Client: Which surface of the target does this binder cover?

Consultant: An exposed strand edge and the neighbouring helix of Competence protein J (ComJ) from Paenisporosarcina. All structures and effects on binding here come from computation, not experiment.

Client: The target sequence is: MGNFYIKYDTTLQSNETYWFPLMTELLPVFTEVEVHCREDEKEAIYKIKPYAHTIRFESGFVIFTMPLNYRLKDLLLYEVSEGNRVIPWFRLVFKRNGSHICTVKQHGTELFFYQISIEDAKEIESFFPENTTIEYME

The starting minibinder, 63 residues long, is: MKKMTLEDAPEKFKEKVKEFNEVIPDDMKMILVVDEEDYVLIVEGSKSGDDFVYTAIKIPKNN

Computed backbone of the complex, before any changes:
Amino acid sequence: MGNFYIKYDTTLQSNETYWFPLMTELLPVFTEVEVHCREDEKEAIYKIKPYAHTIRFESGFVIFTMPLNYRLKDLLLYEVSEGNRVIPWFRLVFKRNGSHICTVKQHGTELFFYQISIEDAKEIESFFPENTTIEYME
Amino acid sequence: MKKMTLEDAPEKFKEKVKEFNEVIPDDMKMILVVDEEDYVLIVEGSKSGDDFVYTAIKIPKNN
């Protein structure tokens, strides 16, 4: 068991990102999500606001908390960004029954998995290019 | 525990309420956290009919 960190470089990939194939496998595991948007990212806020159960304003962020239903899972799978971003939201905190499992940071360019097996880490790693920065912290 | 009206709320909180008022469902919880040097202010409110009802908690910071 260990903490698993990935730094994804959007400049090193010329085709589709890791997002759709990875999240197709992971979203069924999660039960709820926190979505963190910077206050000036109006389009990102607009897309997620209808799903929120709780809205929190803190330190220049708008933080939405909600359960993951099928409509929200579809939104998260198909709402991707272009250029130097993977997704429109600054940070996503994925949980299973209240337990923090995965944080996607910096619009999808950093991922953190909390206390996962080396076997799971290797499976997740397979969705990323070989030149991807990866750290295992046992 | 004191209930506060929108008029008593910090200006920053009132601005957030105005910005989001059109799309806030009746059962949605709205929370503002203001992190100051000596304290953290937590304002929590929700929509009640045509009004917002708010409570506020001021938590001192300890060294």

How do they fit together?

Consultant: The binder's first strand pairs with the target's edge through backbone hydrogen bonds to Ile55 and Phe57. Its first helix lies alongside, reaching target residues that include Glu39, Lys49 and Phe57. Each mutant is built on the best design so far, the incumbent, and compared with it.

Client: Tell me whether p.Met30Ile with p.Asp38Arg affects how the binder binds.

Consultant: It seems to: predicted binding weakens. Binder Met30, in the first strand, rests against target Phe57, while Asp38 sits in a loop with no lasting target contact. The mutant has no reliable pose, and this pair alone cannot show which mutation is responsible.

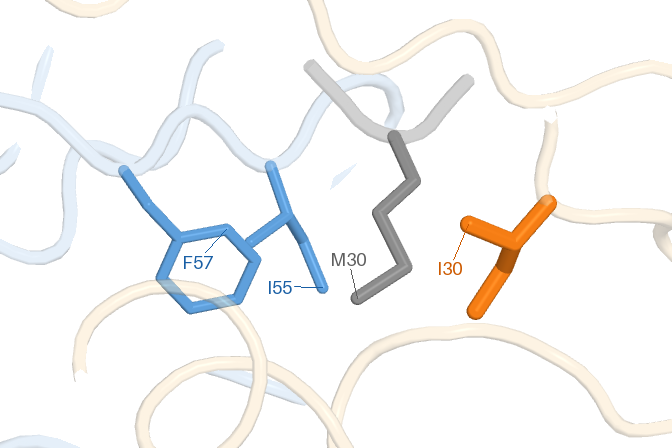
The p.Met30Ile site, overlaid on the earlier pose, with the old side chain gray, the new one orange, and target Ile55 and Phe57 blue. Here and below, any dashes link polar atoms that lie close in one sampled model; the text counts only contacts that most of the models share.

Client: Is the version with only p.Met30Ile a better binder than the incumbent?

Consultant: Yes, it's predicted to be better, and it becomes the incumbent. Isoleucine touches target Phe57 as methionine does, but its beta-branched shape suits a strand and may steady the pairing. That points to p.Asp38Arg as the liability in the previous mutant, though no contact explains why.

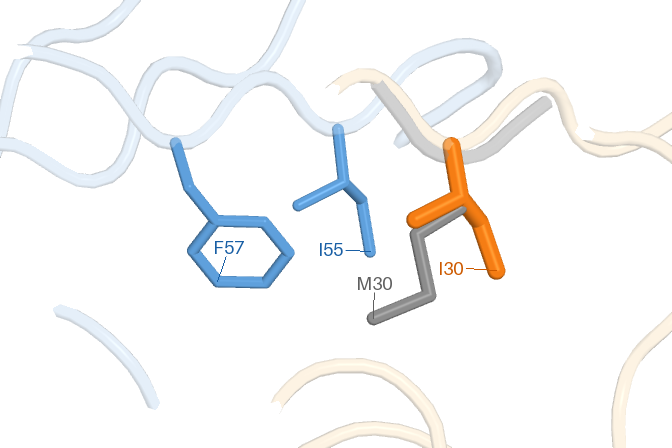
The p.Met30Ile mutation beside target Ile55 and Phe57.

Client: Does p.Ile31Glu help or hurt?

Consultant: It hurts, in the prediction. Binder Ile31 lies against target Thr54 and Arg56, and its backbone bonds to Ile55 and Phe57. Glutamate could in principle pair with the arginine, but no dependable pose emerges. Its lower preference for strands and poorer nonpolar packing may be the cost.

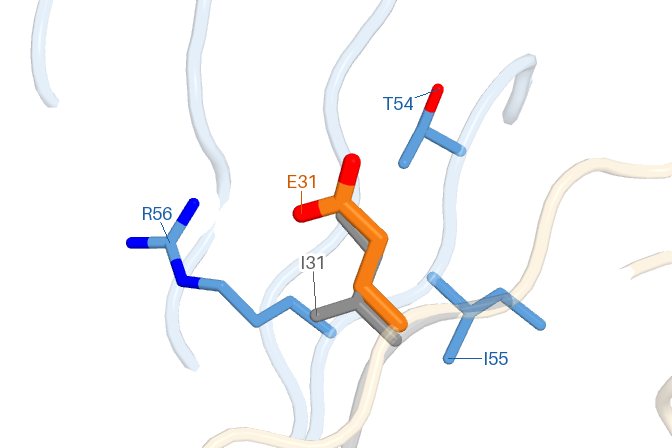
The p.Ile31Glu mutation with target Thr54, Ile55 and Arg56.

Client: Does p.Val33Asn give the target a stronger partner?

Consultant: No, a far weaker one is predicted. Binder Val33 continues the strand pairing, bonding to the backbone of target Phe57 while its side chain meets Arg56 and Glu58. The mutant cannot be placed with confidence. Asparagine is polar and a poor strand former, so it may undermine both roles.

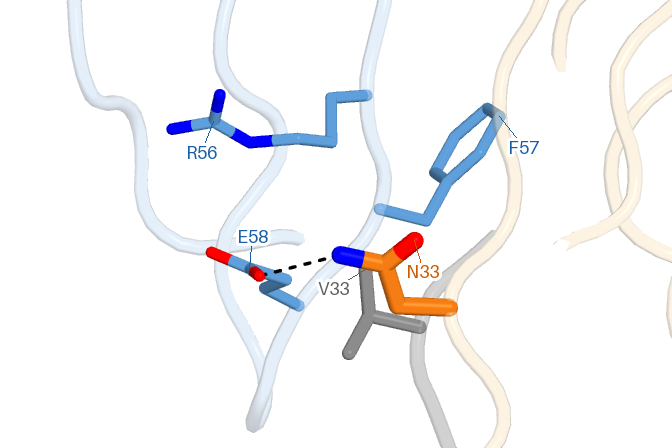
The p.Val33Asn mutation with target Arg56, Phe57 and Glu58.

Client: Is the p.Val33Asp mutant a weaker or stronger partner?

Consultant: Far weaker, as modelled, again without a trustworthy pose. Aspartate would put a negative charge near target Glu58, but neutral asparagine fares badly too. The likelier shared cause is the loss of a compact, nonpolar residue that favors a strand.

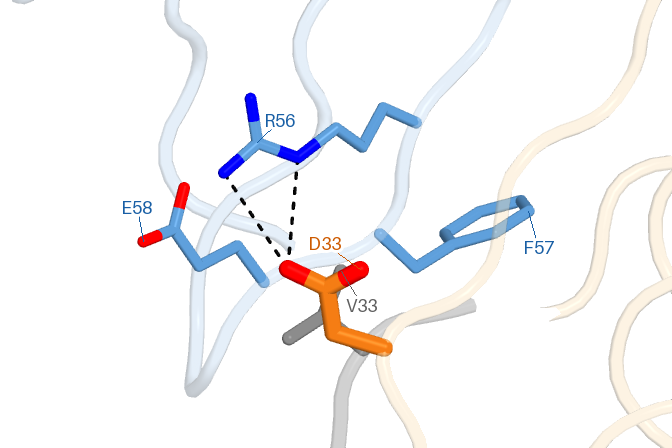
The p.Val33Asp mutation with target Arg56, Phe57 and Glu58.

Client: Does the binder bind better with p.Val53Ser?

Consultant: Yes, far better by prediction, and this is the new incumbent. Neither valine nor serine at this position in the binder's third strand keeps contact with the target. The changes appear elsewhere: binder Phe20 gains packing against target Glu39, and binder Glu22 gains a hydrogen bond to target Tyr46. Less favorably, binder Glu19 approaches the like charge of Glu39, and binder Lys29 loses its backbone bond to target His53. Serine may let the helix settle differently, but that is an inference.

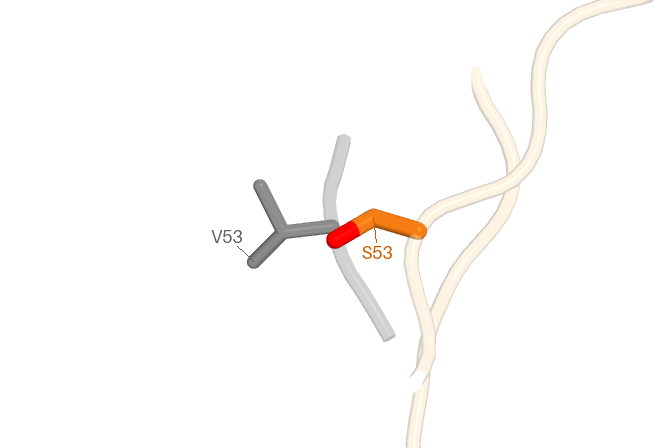
The p.Val53Ser mutation, with no target residue near enough to draw.

Client: Tell me whether p.Glu22Asp affects binding.

Consultant: It doesn't appear to in the model, so the incumbent stays. This binder helix position keeps its hydrogen bond to target Tyr46 and a backbone hydrogen bond with Lys49. The shorter acid also presses against Tyr46, without evident benefit.

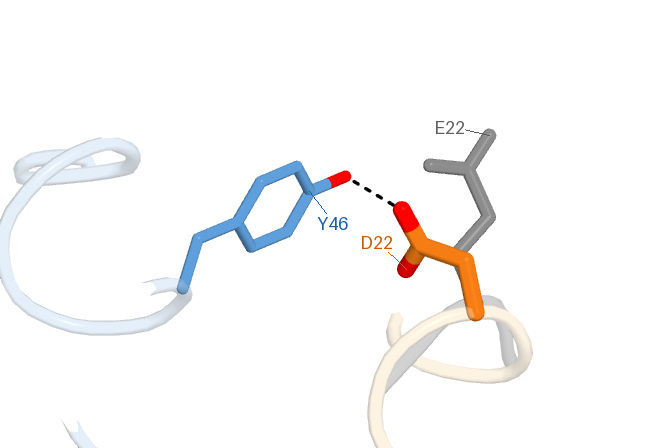
The p.Glu22Asp mutation beside target Tyr46.

Client: Is the version with p.Phe20Pro and p.Ile31Gln a better binder?

Consultant: No, it's predicted to be far poorer, with no credible pose. Binder Phe20 reaches from the helix to target Glu39, Phe57 and Val62; proline removes that aromatic ring and tends to break helices. Glutamine replaces the strand isoleucine lying against target Thr54 and Arg56. Either could do harm, and their shares cannot be separated.

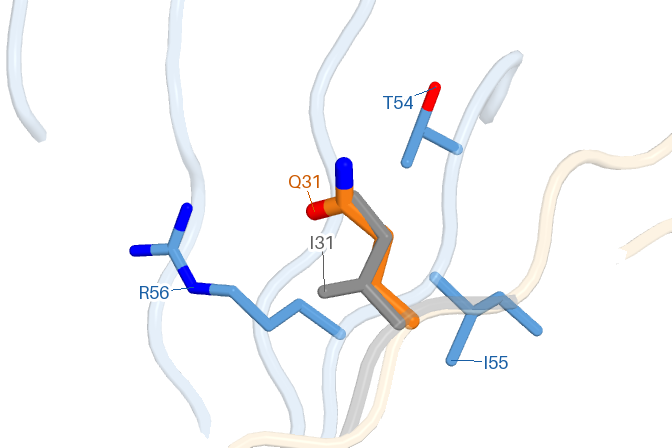
The p.Ile31Gln mutation with target Thr54, Ile55 and Arg56.

Client: Does p.Glu22Asp together with p.Phe52Val help or hurt?

Consultant: It helps predicted binding, and both mutations join the incumbent. Binder Asp22 again keeps the bonds to target Tyr46 and Lys49 and adds packing on the tyrosine. Binder position 52, in the third strand, has no persistent target contact before or after. Since p.Glu22Asp alone changes little, the valine seems to make the difference, by itself or in combination, although the contacts don't show how.

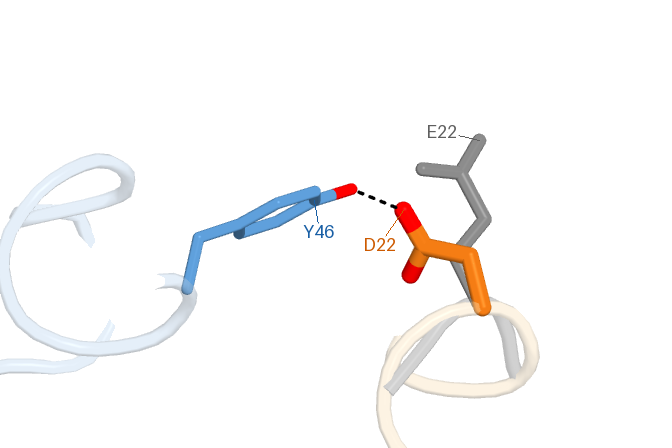
The p.Glu22Asp mutation in the double mutant, beside target Tyr46.

Client: Does p.Lys29Gln give the target a stronger partner?

Consultant: No, an equivalent one is expected. Either residue in this binder loop touches target Thr54 and bonds to the backbone of Ile55, although binder Ile31 loses its contact with Thr54 in the mutant. The positive charge seems dispensable, as fits a bond made by the main chain. Lysine stays.

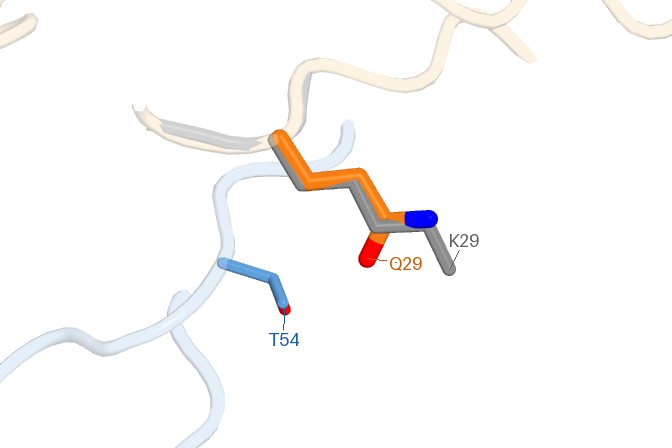
The p.Lys29Gln mutation beside target Thr54.

Client: Is the p.Val23Asp mutant weaker or stronger?

Consultant: Apparently neither, as computed. Val23, in the binder helix, nestles against target Ile45, Tyr46, Lys49 and Phe64. Aspartate keeps Ile45 and Lys49 and forms a salt bridge with the lysine, but gives up both aromatic contacts, and binder Asp22 loses its hydrogen bond to Tyr46. The trade seems to come out even, and valine remains.

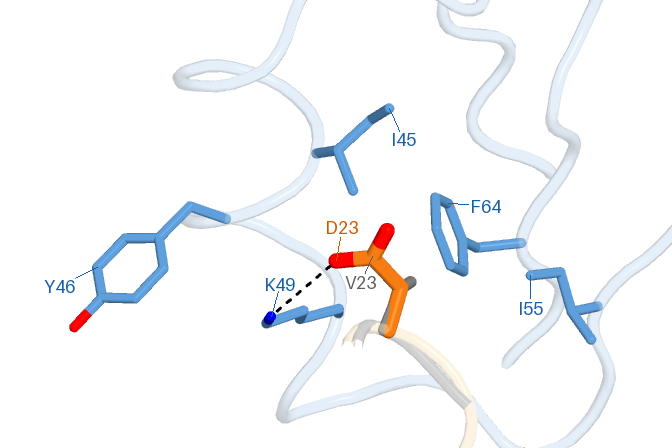
The p.Val23Asp mutation among target Ile45, Tyr46, Lys49, Ile55 and Phe64.

Client: Does the binder bind better with p.Ile30Leu?

Consultant: No, predicted binding is about the same. Leucine leans on target Ile55 where isoleucine meets Phe57, and binder Ile24 loses its own contact with Ile55. An aliphatic side chain of equal size appears to redistribute the packing without adding to it, so isoleucine is kept.

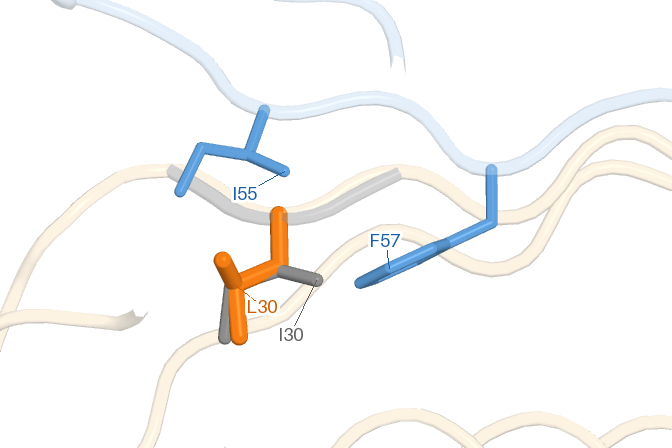
The p.Ile30Leu mutation beside target Ile55 and Phe57.

Client: Tell me whether p.Ile31Tyr affects binding.

Consultant: Not appreciably, by prediction, and the incumbent holds. Tyrosine preserves both backbone bonds, to target Ile55 and Phe57, and still lies against Arg56, though no longer Thr54. Unlike glutamate, it favors strands and offers a broad nonpolar face, which may explain why it is tolerated.

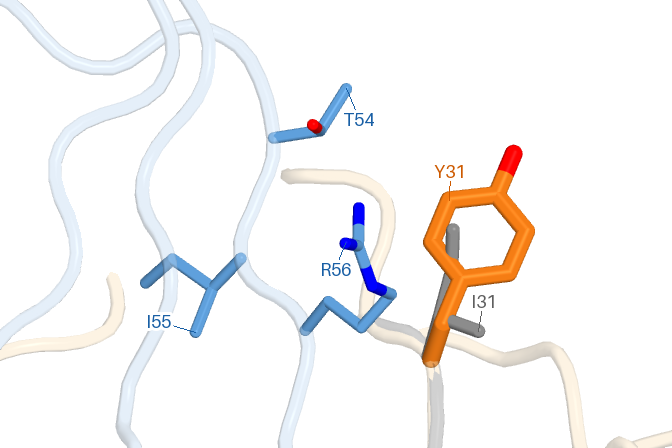
The p.Ile31Tyr mutation with target Thr54, Ile55 and Arg56.

Client: Is the p.Val23Glu version better than the incumbent?

Consultant: No, they're modelled as on par, so valine stays. Glutamate touches target Ile45 and Lys49 but drops Tyr46 and Phe64, and the hydrogen bond from binder Asp22 to Tyr46 goes again. This time no salt bridge compensates, so the position may simply be tolerant while contact with Ile45 and Lys49 survives.

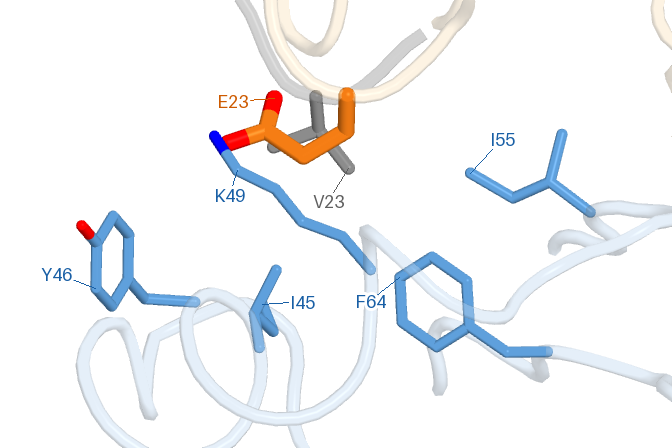
The p.Val23Glu mutation among target Ile45, Tyr46, Lys49, Ile55 and Phe64.

Client: Does p.Ile30Tyr help or hurt?

Consultant: It hurts predicted binding badly, leaving no convincing pose. Methionine, isoleucine and leucine all fit at this binder position, against target Phe57 or Ile55. A rigid ring with a polar tip is probably too much for that space.

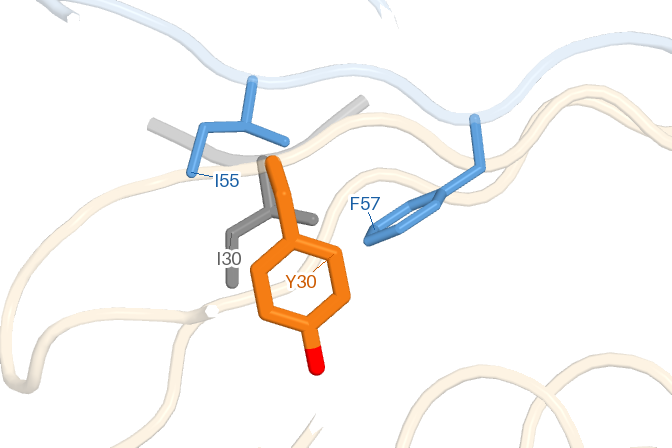
The p.Ile30Tyr mutation beside target Ile55 and Phe57.

Client: Do p.Asp35Lys and p.Ile57Glu together give the target a stronger partner?

Consultant: No, the prediction is an equivalent one, and neither is carried forward. Lys35, in the binder's first strand, forms a salt bridge with target Glu58, where aspartate has no stable contact. Binder position 57, in the third strand, makes no regular target contact either way. The bridge may be worth little in water, or the other mutation may offset it.

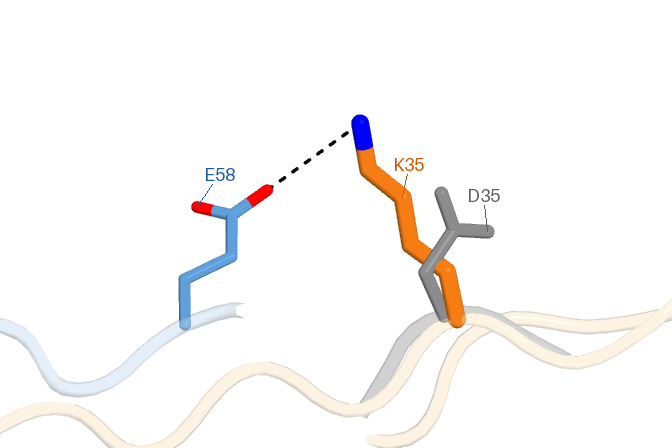
The p.Asp35Lys mutation beside target Glu58.

Client: Is the mutant with p.Phe13Tyr and p.Lys16Met a weaker or stronger partner?

Consultant: Far weaker, the model suggests, and its placement is uncertain. Both mutations lie in the binder's first helix. Lys16 forms a salt bridge with target Glu39 and rests against Phe57, while Phe13 has no consistent target contact. Methionine cannot make that bridge, which is a plausible cause, but the new hydroxyl at position 13 could also disturb the binder's fold.

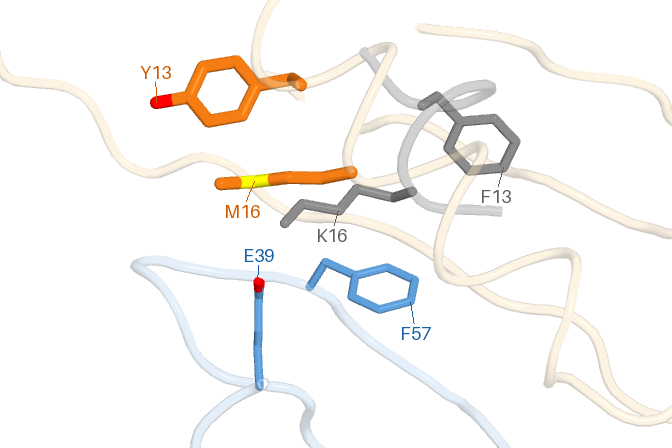
The p.Lys16Met and p.Phe13Tyr mutations, overlaid on the earlier pose, with target Glu39 and Phe57.

Client: Does the binder bind better with p.Phe20His?

Consultant: No, it's predicted to bind worse. Binder Phe20 spans target Glu39, Phe57 and Val62, whereas histidine retains only Phe57. The smaller, more polar ring probably covers this largely nonpolar patch less well, so phenylalanine stays.

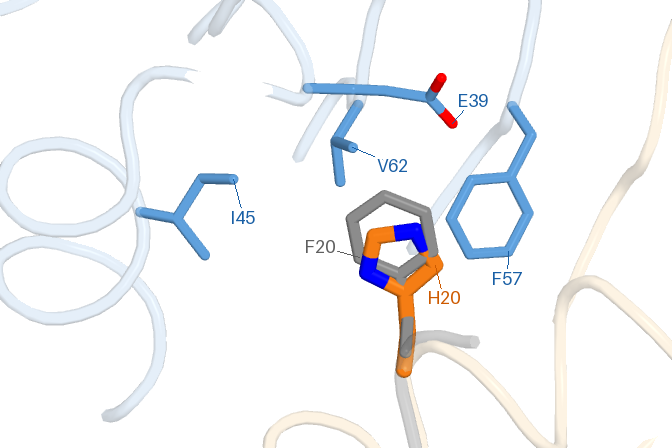
The p.Phe20His mutation with target Glu39, Ile45, Phe57 and Val62.

Client: Which design comes out best overall?

Consultant: The one carrying p.Glu22Asp, p.Met30Ile, p.Phe52Val and p.Val53Ser. It is predicted to bind far better than the start, with a confidently modelled interface. Its sequence is: MKKMTLEDAPEKFKEKVKEFNDVIPDDMKIILVVDEEDYVLIVEGSKSGDDVSYTAIKIPKNN

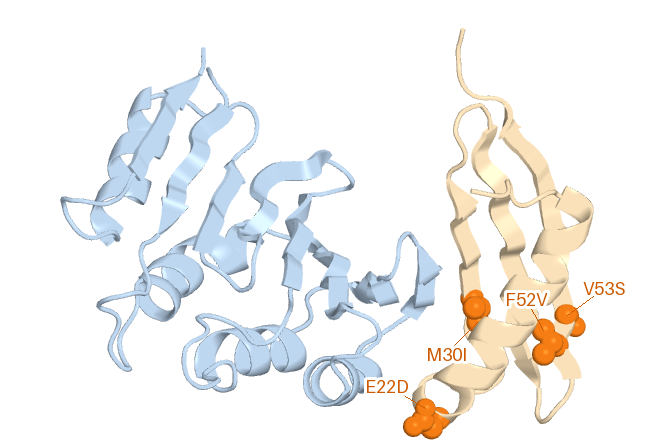
The whole final complex, with the target pale blue, the binder pale orange, and side chains that differ from the start as orange spheres.

Client: So what does this target want from a binder?

Consultant: The predictions favor a strand paired with the backbone of target Ile55 and Phe57, with binder Lys16, Phe20, Ile24, Ile30 and Leu32 gathered around Phe57. Along that binder strand, they favor an aliphatic residue at 30, either isoleucine or leucine, a good strand former such as isoleucine or tyrosine at 31, and valine at 33.

In the binder helix, they favor phenylalanine at 20 and accept either acid at 22, facing target Tyr46. Lysine at 16, opposite target Glu39, looks worth keeping, though the evidence comes from a double mutant. Binder positions 23 and 29 are more forgiving, and the mutants with added salt bridges show no net gain. Away from the interface, serine at binder position 53 is favored, as is valine at 52 alongside Asp22, presumably through indirect effects.

The binder residues to avoid, by these predictions, are histidine at 20, tyrosine at 30, glutamate at 31, and asparagine or aspartate at 33, and probably also proline at 20 and arginine at 38.